# Fitting a nanobody to the loops of a VirB7 protein

The surface in question is made mostly of loops, with a helix at one edge. A phenylalanine, an isoleucine, methionines and a proline give it a hydrophobic character, mixed with polar and charged side chains. It belongs to a bacterial protein annotated as the type IV secretion system putative lipoprotein VirB7, and the binder covering it is a 121-residue nanobody.

Target sequence: MKKIITFLSIIIFLAGCKNEPKKETFSYKRVQENTEETKTQKSANDVTINSNDQMLFDRSVIKVKSGEPVNLTLYHTGKISKEFMGHNFVLLKEGTDVDDFAQRAMVAKDTDYIPEGDETYAYTKMIGGGESDSITFDSPEPGTYVFLCTFPGHYQIMRGDFIVE

Starting nanobody: QVQLQESGGGLEQPGGSLRLSCATSGVNIRILKIGWYRQAPGKQRELVATFIGDRYTVYADFVEGRFTISRDNAKNTVYLQMNGLRPEDTAVYYCHAIIFDLVTGEANDYWGQGTQVTVSS

Modelled complex:
């Protein structure tokens, strides 16, 4: 009875937390692994995208995880002003006609080149060289979505896939 | 060393036509954007029409199909054909380009000196 209880107590202790947790590894390893997993998950939905004076994004594919917020920062690494080389990041809803949206966007100066309606999940401000803008939004349902720059004429080159997994 | 040379402005009557030209000089360059802006007295400078890269064109709404931008790549020249001129089209017309320098790896914007278009009322 007492021997069995002692043996079970030792097993429970080793299985429950210590494995070495201690350092024995058990808790210590768990903490490290959790930290690494958290860091990895945060990195996936913490998105940086650059744009420049060559009228390019530095990425054509962005992958994020569903069920978590997306934190996105757009940088304009160039020096040309917003008036002539402005960039934004615009994430379209599934099924949006990209060409139609972009053409309406380029005359929507009064609303920062975002047409009125409900065709976007998220967008940054229009920014010029040396500027940045950050947005936070809920991840869409799993799928593939289009992102683009809506500054007049840019979307033909400045577009890509936003993949939610 | 990049230079934009404009020509073709002048005085015209309503309903008339003018053709503006902008020649680009320079070596080891890639033109990212090139087109036309205008500035009327007391107004801000505004886009008229521009090329984006080689083939895409953007027109301001006020153009209403009256103006056509075209280019001759062999001559590095961009044209603005202006038809159906109105007194409201009276402005200085500027060639504007965004040009990538293949040697330095930098892009810069450049302006022509401007050419006056006057449409009598």
């Amino acid at each position: 009875m007492k021997k069995i209880i002692t043996f079970l107590s030792i097993i429970i202790f080793l299985a429950g937390c210590k494995n070495e947790p201690k350092k024995e590894t058990f808790s210590y390893k768990r903490v490290q692994e959790n930290t690494e997993e958290t860091k990895t998950q945060k990195s996936a939905n913490d998105v940086t995208i650059n744009s420049n004076d060559q009228m390019l994004f530095d990425r054509s594919v962005i992958k994020v995880k569903s069920g978590e917020p997306v934190n996105l920062t757009l940088y304009h690494t160039g020096k040309i002003s917003k008036e002539f080389m402005g960039h934004n990041f615009v994430l379209l809803k599934e099924g949006t006609d990209v060409d139609d949206f972009a053409q309406r966007a380029m005359v929507a100066k009064d609303t920062d080149y975002i047409p009125e309606g409900d065709e976007t999940y998220a967008y940054t401000k229009m920014i010029g060289g040396g500027e940045s803008d950050s947005i936070t939004f809920d991840s869409p349902e799993p799928g593939t979505y289009v992102f683009l720059c809506t500054f007049p004429g840019h979307y033909q080159i400045m577009r890509g896939d936003f993949i939610v997994e | 060393q990049v230079q934009l040379q404009e020509s073709g402005g002048g005085l015209e009557q309503p309903g008339g036509s003018l053709r503006l030209s902008c020649a680009t000089s320079g070596v080891n360059i890639r033109i990212l954007k090139i087109g036309w802006y205008r500035q009327a007295p007391g107004k801000q400078r505004e886009l008229v029409a521009t090329f984006i890269g080689d083939r895409y064109t953007v027109y301001a709404d006020f153009v209403e199909g009256r103006f056509t931008i075209s280019r001759d790549n062999a001559k590095n020249t961009v044209y603005l054909q202006m038809n159906g001129l109105r007194p409201e089209d009276t402005a200085v017309y500027y060639c504007h380009a965004i040009i990538f320098d293949l040697v330095t790896g930098e892009a810069n914007d450049y302006w022509g000196q401007g050419t006056q278009v006057t449409v009598s009322s």

All structures and binding outcomes here are computed rather than measured. Residues are numbered sequentially along each chain, without an antibody numbering scheme. Each trial makes one or more substitutions in the parent sequence, meaning the best design up to that point, and is compared with it.

At the outset, the nanobody's CDR1 loop meets target Gln54, Phe84 and His154, while CDR2 lies against Met55, Pro152, Gly153 and Gln156. CDR3 spans Asp53, Gln54, Lys79, Ile80, Phe84 and Met85, and framework residues also touch Phe84.

## Where the three CDR loops land

Would I52L and Y56R together make the binder better? Probably not; the prediction is far worse. In CDR2 of the parent sequence, Ile52 rests against target Met55 and Gly153, and Tyr56 against Gln156. The variant has no reliable docking position. Moving a side chain's branch point or replacing a ring with a flexible cation could each disturb the fit, and the trial cannot separate them.

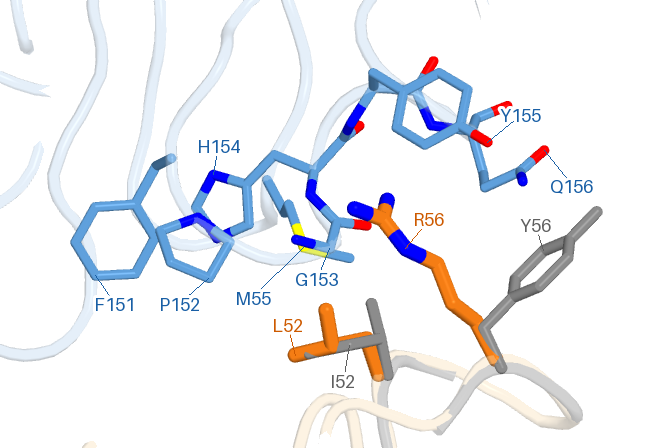
I52L and Y56R near target Met55, Gly153 and Gln156, with the variant overlaid on the parent's pose; old side chains are gray, new ones orange and target residues blue. Throughout, dashed lines are the polar contacts of just the one model drawn; the text goes by what most predictions agree on, which may be fewer bonds.

Is the predicted effect of L32E on affinity positive, negative, or null? Strongly negative. Leu32 in CDR1 lies against target Gln54, and with glutamate there the complex no longer settles into a convincing arrangement. Although glutamine is polar, its methylenes and flat amide offer a surface for packing. A carboxylate may be costly to bury against it, particularly with target Asp53 next door.

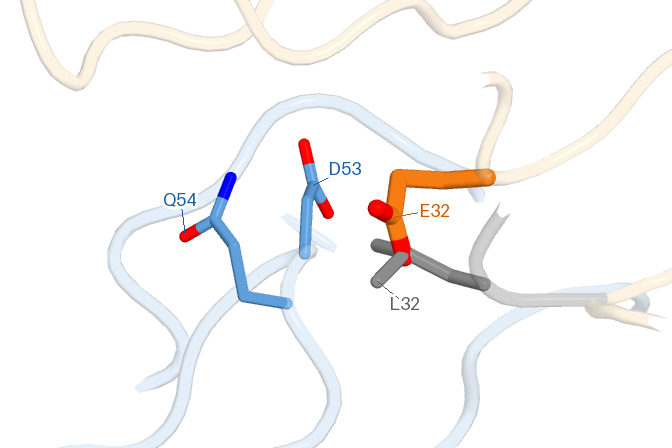
L32E beside target Asp53 and Gln54.

Which word fits the F100N variant's predicted binding, stronger or weaker? Weaker, by a wide margin. Phe100 in CDR3 also leans on target Gln54. Asparagine could in principle hydrogen-bond to a glutamine, but no dependable binding mode emerges. The likely reading is that this position needs nonpolar surface, which a short amide cannot supply.

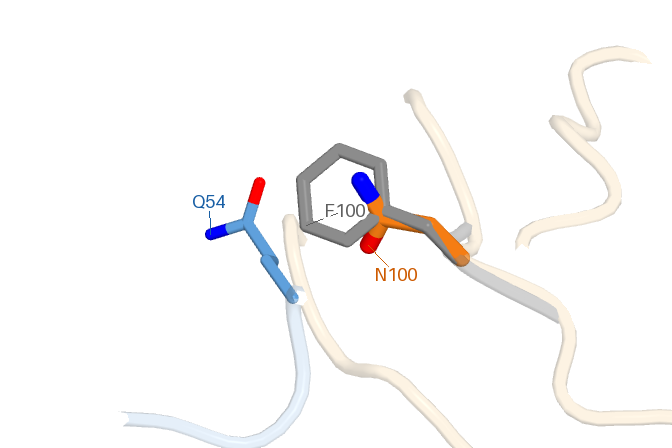
F100N next to target Gln54, with the variant overlaid on the parent's pose.

Is the variant with K33R and D109E a stronger or weaker binder than the parent sequence? Stronger, as modelled, and both substitutions carry forward. Lys33 in CDR1 hydrogen-bonds to target His154 and the backbone of Phe84, whereas Arg33 packs against Phe84 instead. In CDR3, Asp109 only grazes target Ile80 and Phe84, while the longer Glu109 rests on Phe84.

Elsewhere, binder Arg30 loses its hydrogen bond to Gln54, and binder Val58 leaves Pro152. Fuller coverage of the phenylalanine may outweigh these losses, though neither substitution can claim the gain alone.

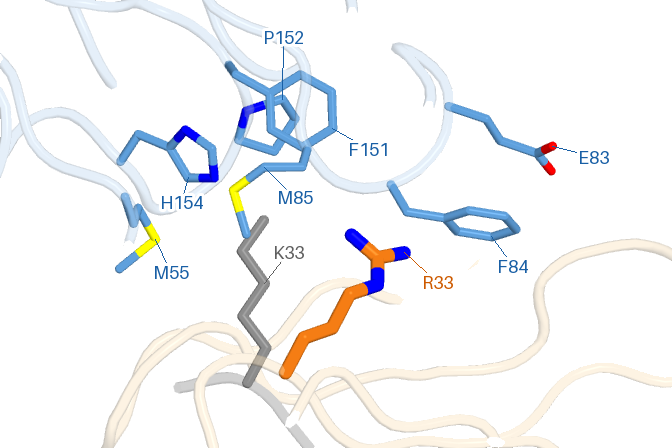
K33R among target Glu83, Phe84 and His154.

## Around target Gly153, Gln54 and Phe84

Would Y56Q improve the binder? Probably not; it looks worse. In the current parent sequence, Tyr56 reaches both Gly153 and the helix residue Met106 on the target. Gln56 keeps only Gly153, and binder Val58 returns to Pro152 without making up the difference. Aromatic rings pair well with methionine, so losing that contact is a plausible cause.

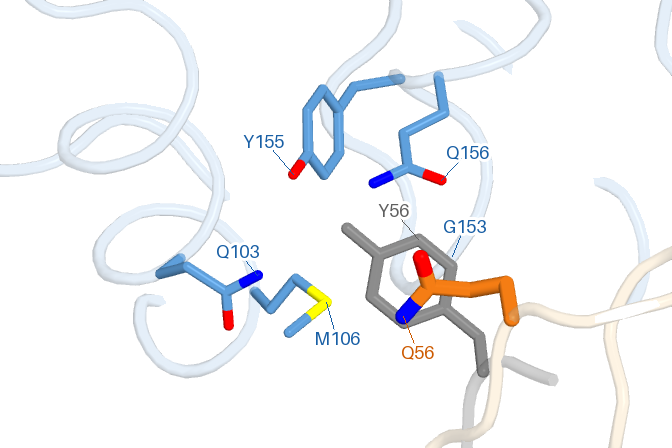
Y56Q near target Met106 and Gly153.

Is L32G expected to have a positive, negative, or null effect on affinity? Negative, and heavily so. Glycine removes the side chain that binder Leu32 sets against target Gln54, and the nanobody finds no trustworthy placement. It may also loosen CDR1. Since uncharged glycine fares badly just as glutamate does, the leucine's own packing seems to matter.

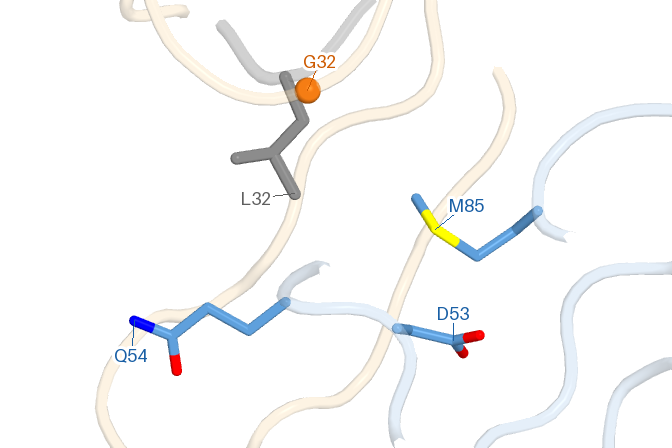
L32G near target Asp53, Gln54 and Met85, with the variant superimposed on the parent's pose.

Stronger or weaker: what is the prediction for Y56Q combined with E109D? Much weaker. The pair replaces the ring lying on target Met106 and Gly153 and shortens the side chain touching Phe84, leaving the docking uncertain. Y56Q alone does less harm, which suggests that the extra methylene of Glu109 is useful, at least once Tyr56 is gone.

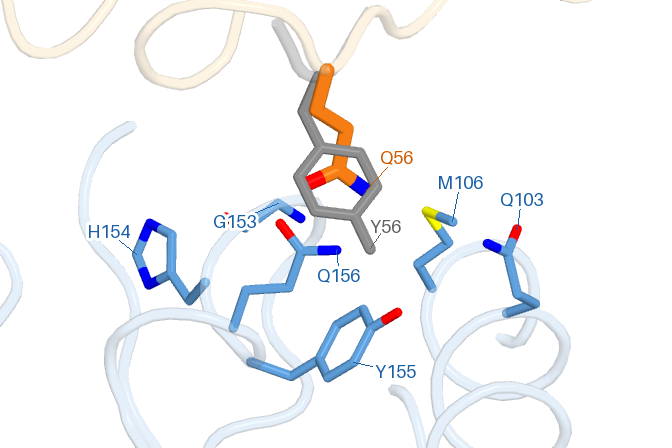
Y56Q near target Met106 and Gly153, with the variant superimposed on the parent's pose.

Does I52F give a stronger or weaker binder than the parent sequence? A far weaker one, by prediction. Binder Ile52 now nestles against target Met55, Pro152 and Gly153, and phenylalanine in its place yields no credible complex. Both residues are hydrophobic, so shape is the likelier issue. A rigid ring may not fit this close to the target's backbone.

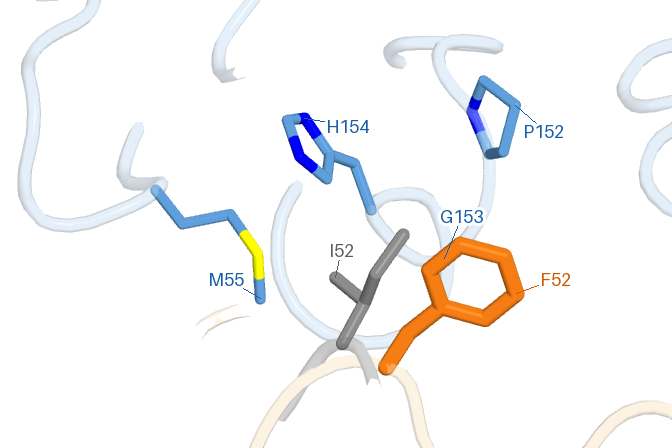
I52F facing target Met55, Pro152 and Gly153.

## Target Lys79 and the interface edges

Would N108F make for a better binder? Probably not; the computed result is worse. Asn108 in CDR3 hydrogen-bonds to target Lys79, while Phe108 gives up that bond and merely brushes Ile80. The ring apparently finds too little hydrophobic surface to repay the loss of a polar partner for the lysine.

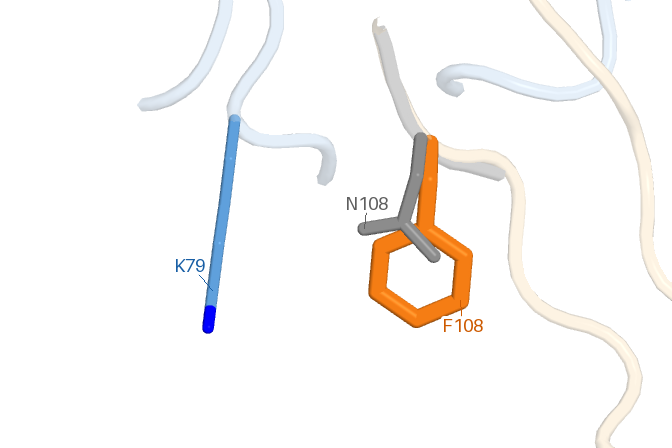
N108F beside target Lys79.

Is the combined effect of Y56W and A107W on predicted affinity positive, negative, or null? Sharply negative. Binder Tyr56 covers target Met106 and Gly153, while Ala107 in CDR3 sits against Asp53. With tryptophan at both positions, no well-defined pose remains. Crowding is a reasonable guess, especially where an indole replaces a methyl group, but this trial cannot assign the blame.

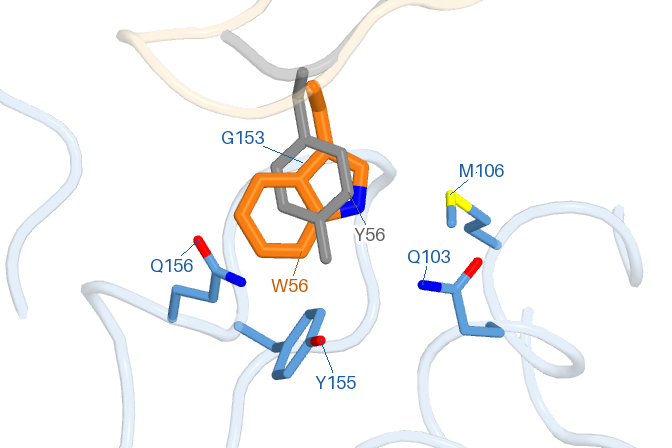
Y56W near target Gln103, Met106 and Gly153, with the variant placed on the parent's pose.

Which word suits the modelled binding of the variant with F100L and N108D, stronger or weaker? Stronger, and it becomes the parent sequence. Leu100 keeps the packing that Phe100 makes on target Gln54, and Asp108 turns the hydrogen bond with Lys79 into a salt bridge. The backbone of binder Gly105 gains a hydrogen bond to Gln54, while Glu109 slips off Phe84.

The charge pairing is an attractive explanation, although the substitutions are not tested separately. Set beside F100N, the result suggests that position 100 needs a hydrophobic side chain but can do without a ring.

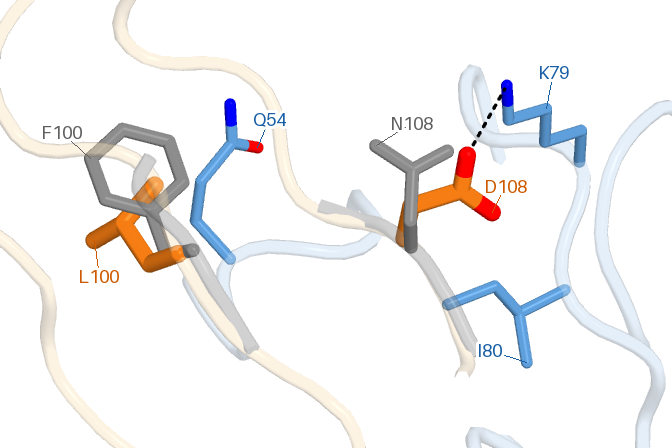
N108D and F100L with target Gln54, Lys79 and Ile80.

## The approach to target Gly153 and Asp53

Is the I52V variant a stronger or weaker binder than the parent sequence? The prediction is stronger, so valine carries forward. Binder Ile52 at this stage touches target Pro152 and Gly153, and Val52 touches only Gly153. The contacts alone do not explain the gain. Valine keeps isoleucine's beta branch with one carbon fewer, which may let CDR2 sit more comfortably.

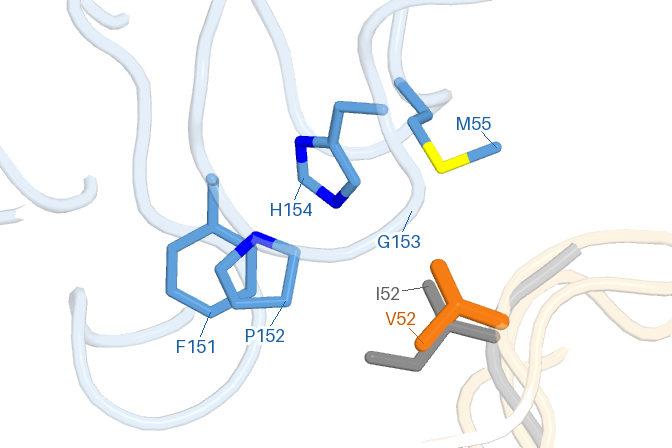
I52V next to target Pro152 and Gly153.

Would A107W on its own make the binder better? Probably not; it looks far worse. The methyl group of binder Ala107 tucks against target Asp53, and with an indole there the nanobody cannot be placed with confidence. Space is probably tight. This substitution could account for the earlier double-tryptophan result, leaving the effect of Y56W unknown.

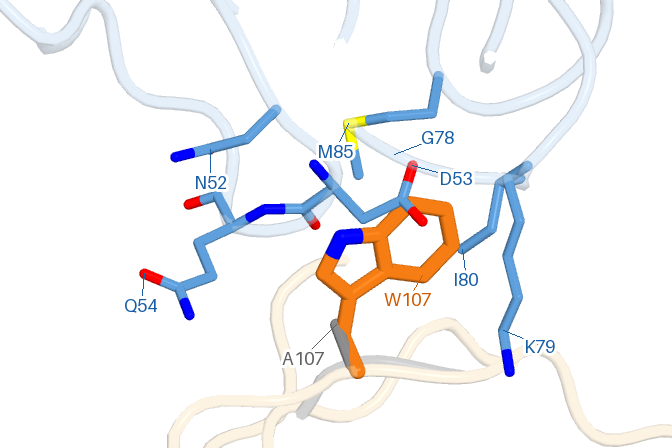
A107W near target Asp53, Gln54 and Lys79, with the variant placed on the parent's pose.

Does V52R have a positive, negative, or null effect on computed affinity? A large negative one. Binder Val52 sits against target Gly153, whereas the arginine variant has no clear way to dock. Arginine brings length and charge to a largely nonpolar patch. Together with the phenylalanine and valine results, this points to a site that prefers a compact hydrophobic residue.

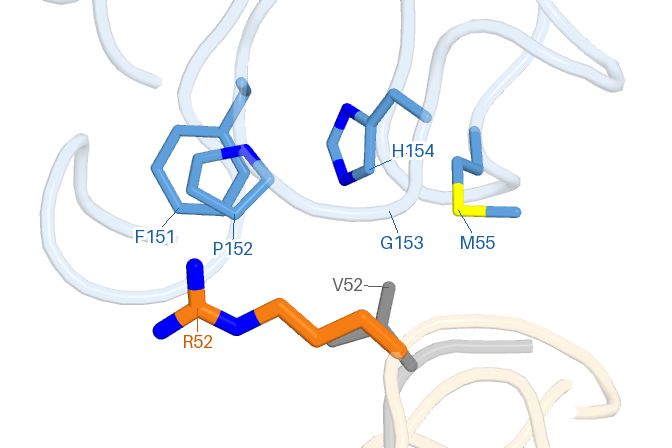
V52R facing target Met55, Pro152 and Gly153.

## CDR1 and CDR3 over target Gln54 and Phe84

With L32G and I98V together, is predicted binding stronger or weaker? Far weaker. In the parent sequence, Leu32 covers target Gln54, and Ile98 in CDR3 contacts the hydrophobic cluster of Ile80, Phe84 and Met85. The variant docks differently, with Val98 on Pro152 and Gly32 holding no consistent contact. L32G is already very damaging alone in an earlier parent, so little can be concluded about Val98.

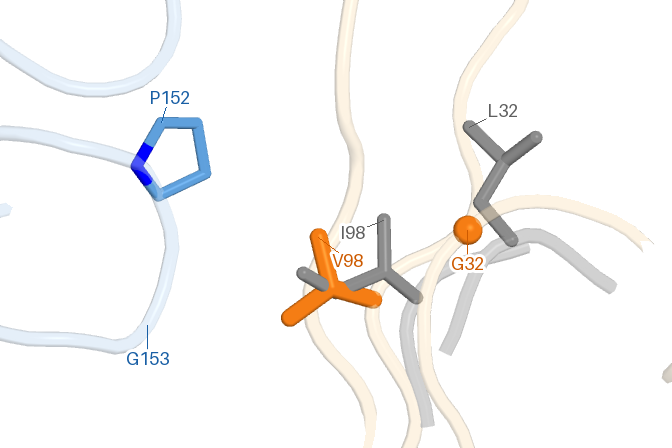
I98V and L32G, with the old binder overlaid on the new pose and target Pro152 and Gly153 drawn.

Is the variant carrying L32V and I98H a stronger or weaker binder than the parent sequence? It is expected to be much weaker. The pair shortens the side chain on target Gln54 and puts a polar ring where Ile98 meets Ile80, Phe84 and Met85. No convincing complex results. Either change could spoil the packing, and their shares are unknown.

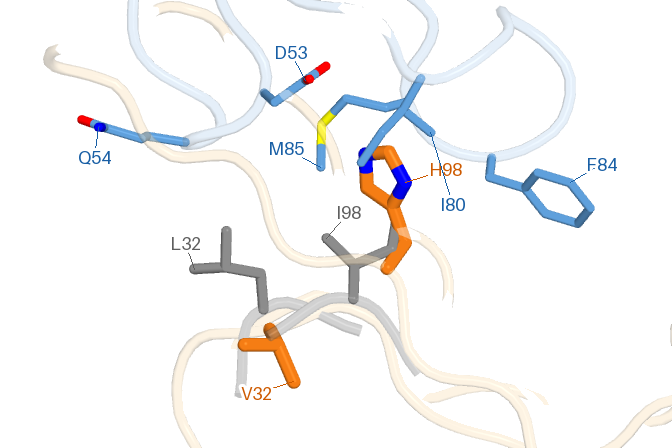
I98H and L32V near target Gln54, Ile80, Phe84 and Met85, with the variant overlaid on the parent's pose.

Would R33P with E109I improve the binder? Probably not; the prediction is far worse. In this parent sequence, Arg33 only skims target Glu83, Phe84 and Phe151, while Glu109 is back against Phe84. The variant's binding mode is unresolved. Proline could distort the backbone at the end of CDR1, and isoleucine may fit less well than flexible glutamate, but neither is tested alone.

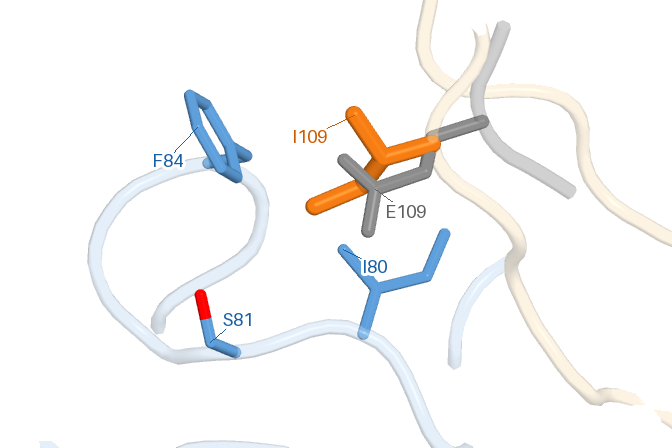
E109I near target Ile80, Ser81 and Phe84, with the variant overlaid on the parent's pose.

## The interface as a whole

The best design carries K33R, I52V, F100L, N108D and D109E. It is predicted to bind far better than the starting nanobody, and its interface is modelled with confidence.

Final nanobody: QVQLQESGGGLEQPGGSLRLSCATSGVNIRILRIGWYRQAPGKQRELVATFVGDRYTVYADFVEGRFTISRDNAKNTVYLQMNGLRPEDTAVYYCHAIILDLVTGEADEYWGQGTQVTVSS

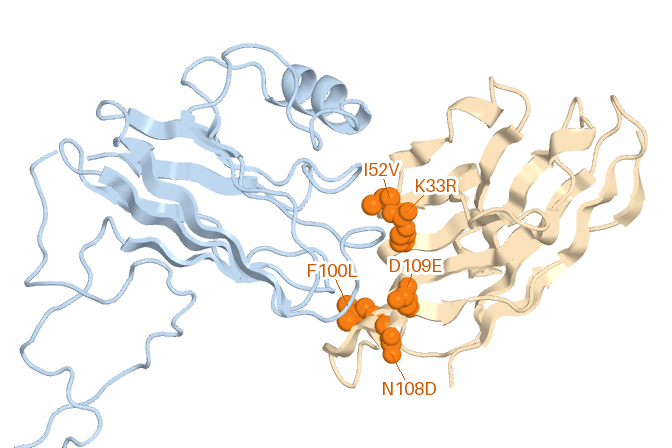
The whole final complex, with the target in pale blue, the binder in pale orange and the side chains that differ from the start as orange spheres.

The predictions favor a binder that surrounds target Phe84. Here Tyr37, His96, Ile98, Glu109 and Trp111 do that job, with Ile98 also reaching Ile80 and Met85. They favor hydrophobic cover for target Gln54 as well, supplied by Leu32 and Leu100 and accompanied by a backbone hydrogen bond from Gly105.

Along the target's Pro152 and Gly153, the preferred combination is a compact valine at binder position 52 and a tyrosine at 56 that extends to Met106. Position 107, against target Asp53, appears to need a small residue. Charged groups are paired with opposite charges, binder Asp108 with target Lys79 and framework Arg45 with target Glu83, although no trial changes Arg45.

The computed results argue against glutamate or glycine at binder position 32, asparagine at 100, glutamine at 56 and phenylalanine at 108, and against bulky side chains at 52 and 107. Overall, they favor close-fitting nonpolar side chains over this surface, with complementary charges where the target offers them.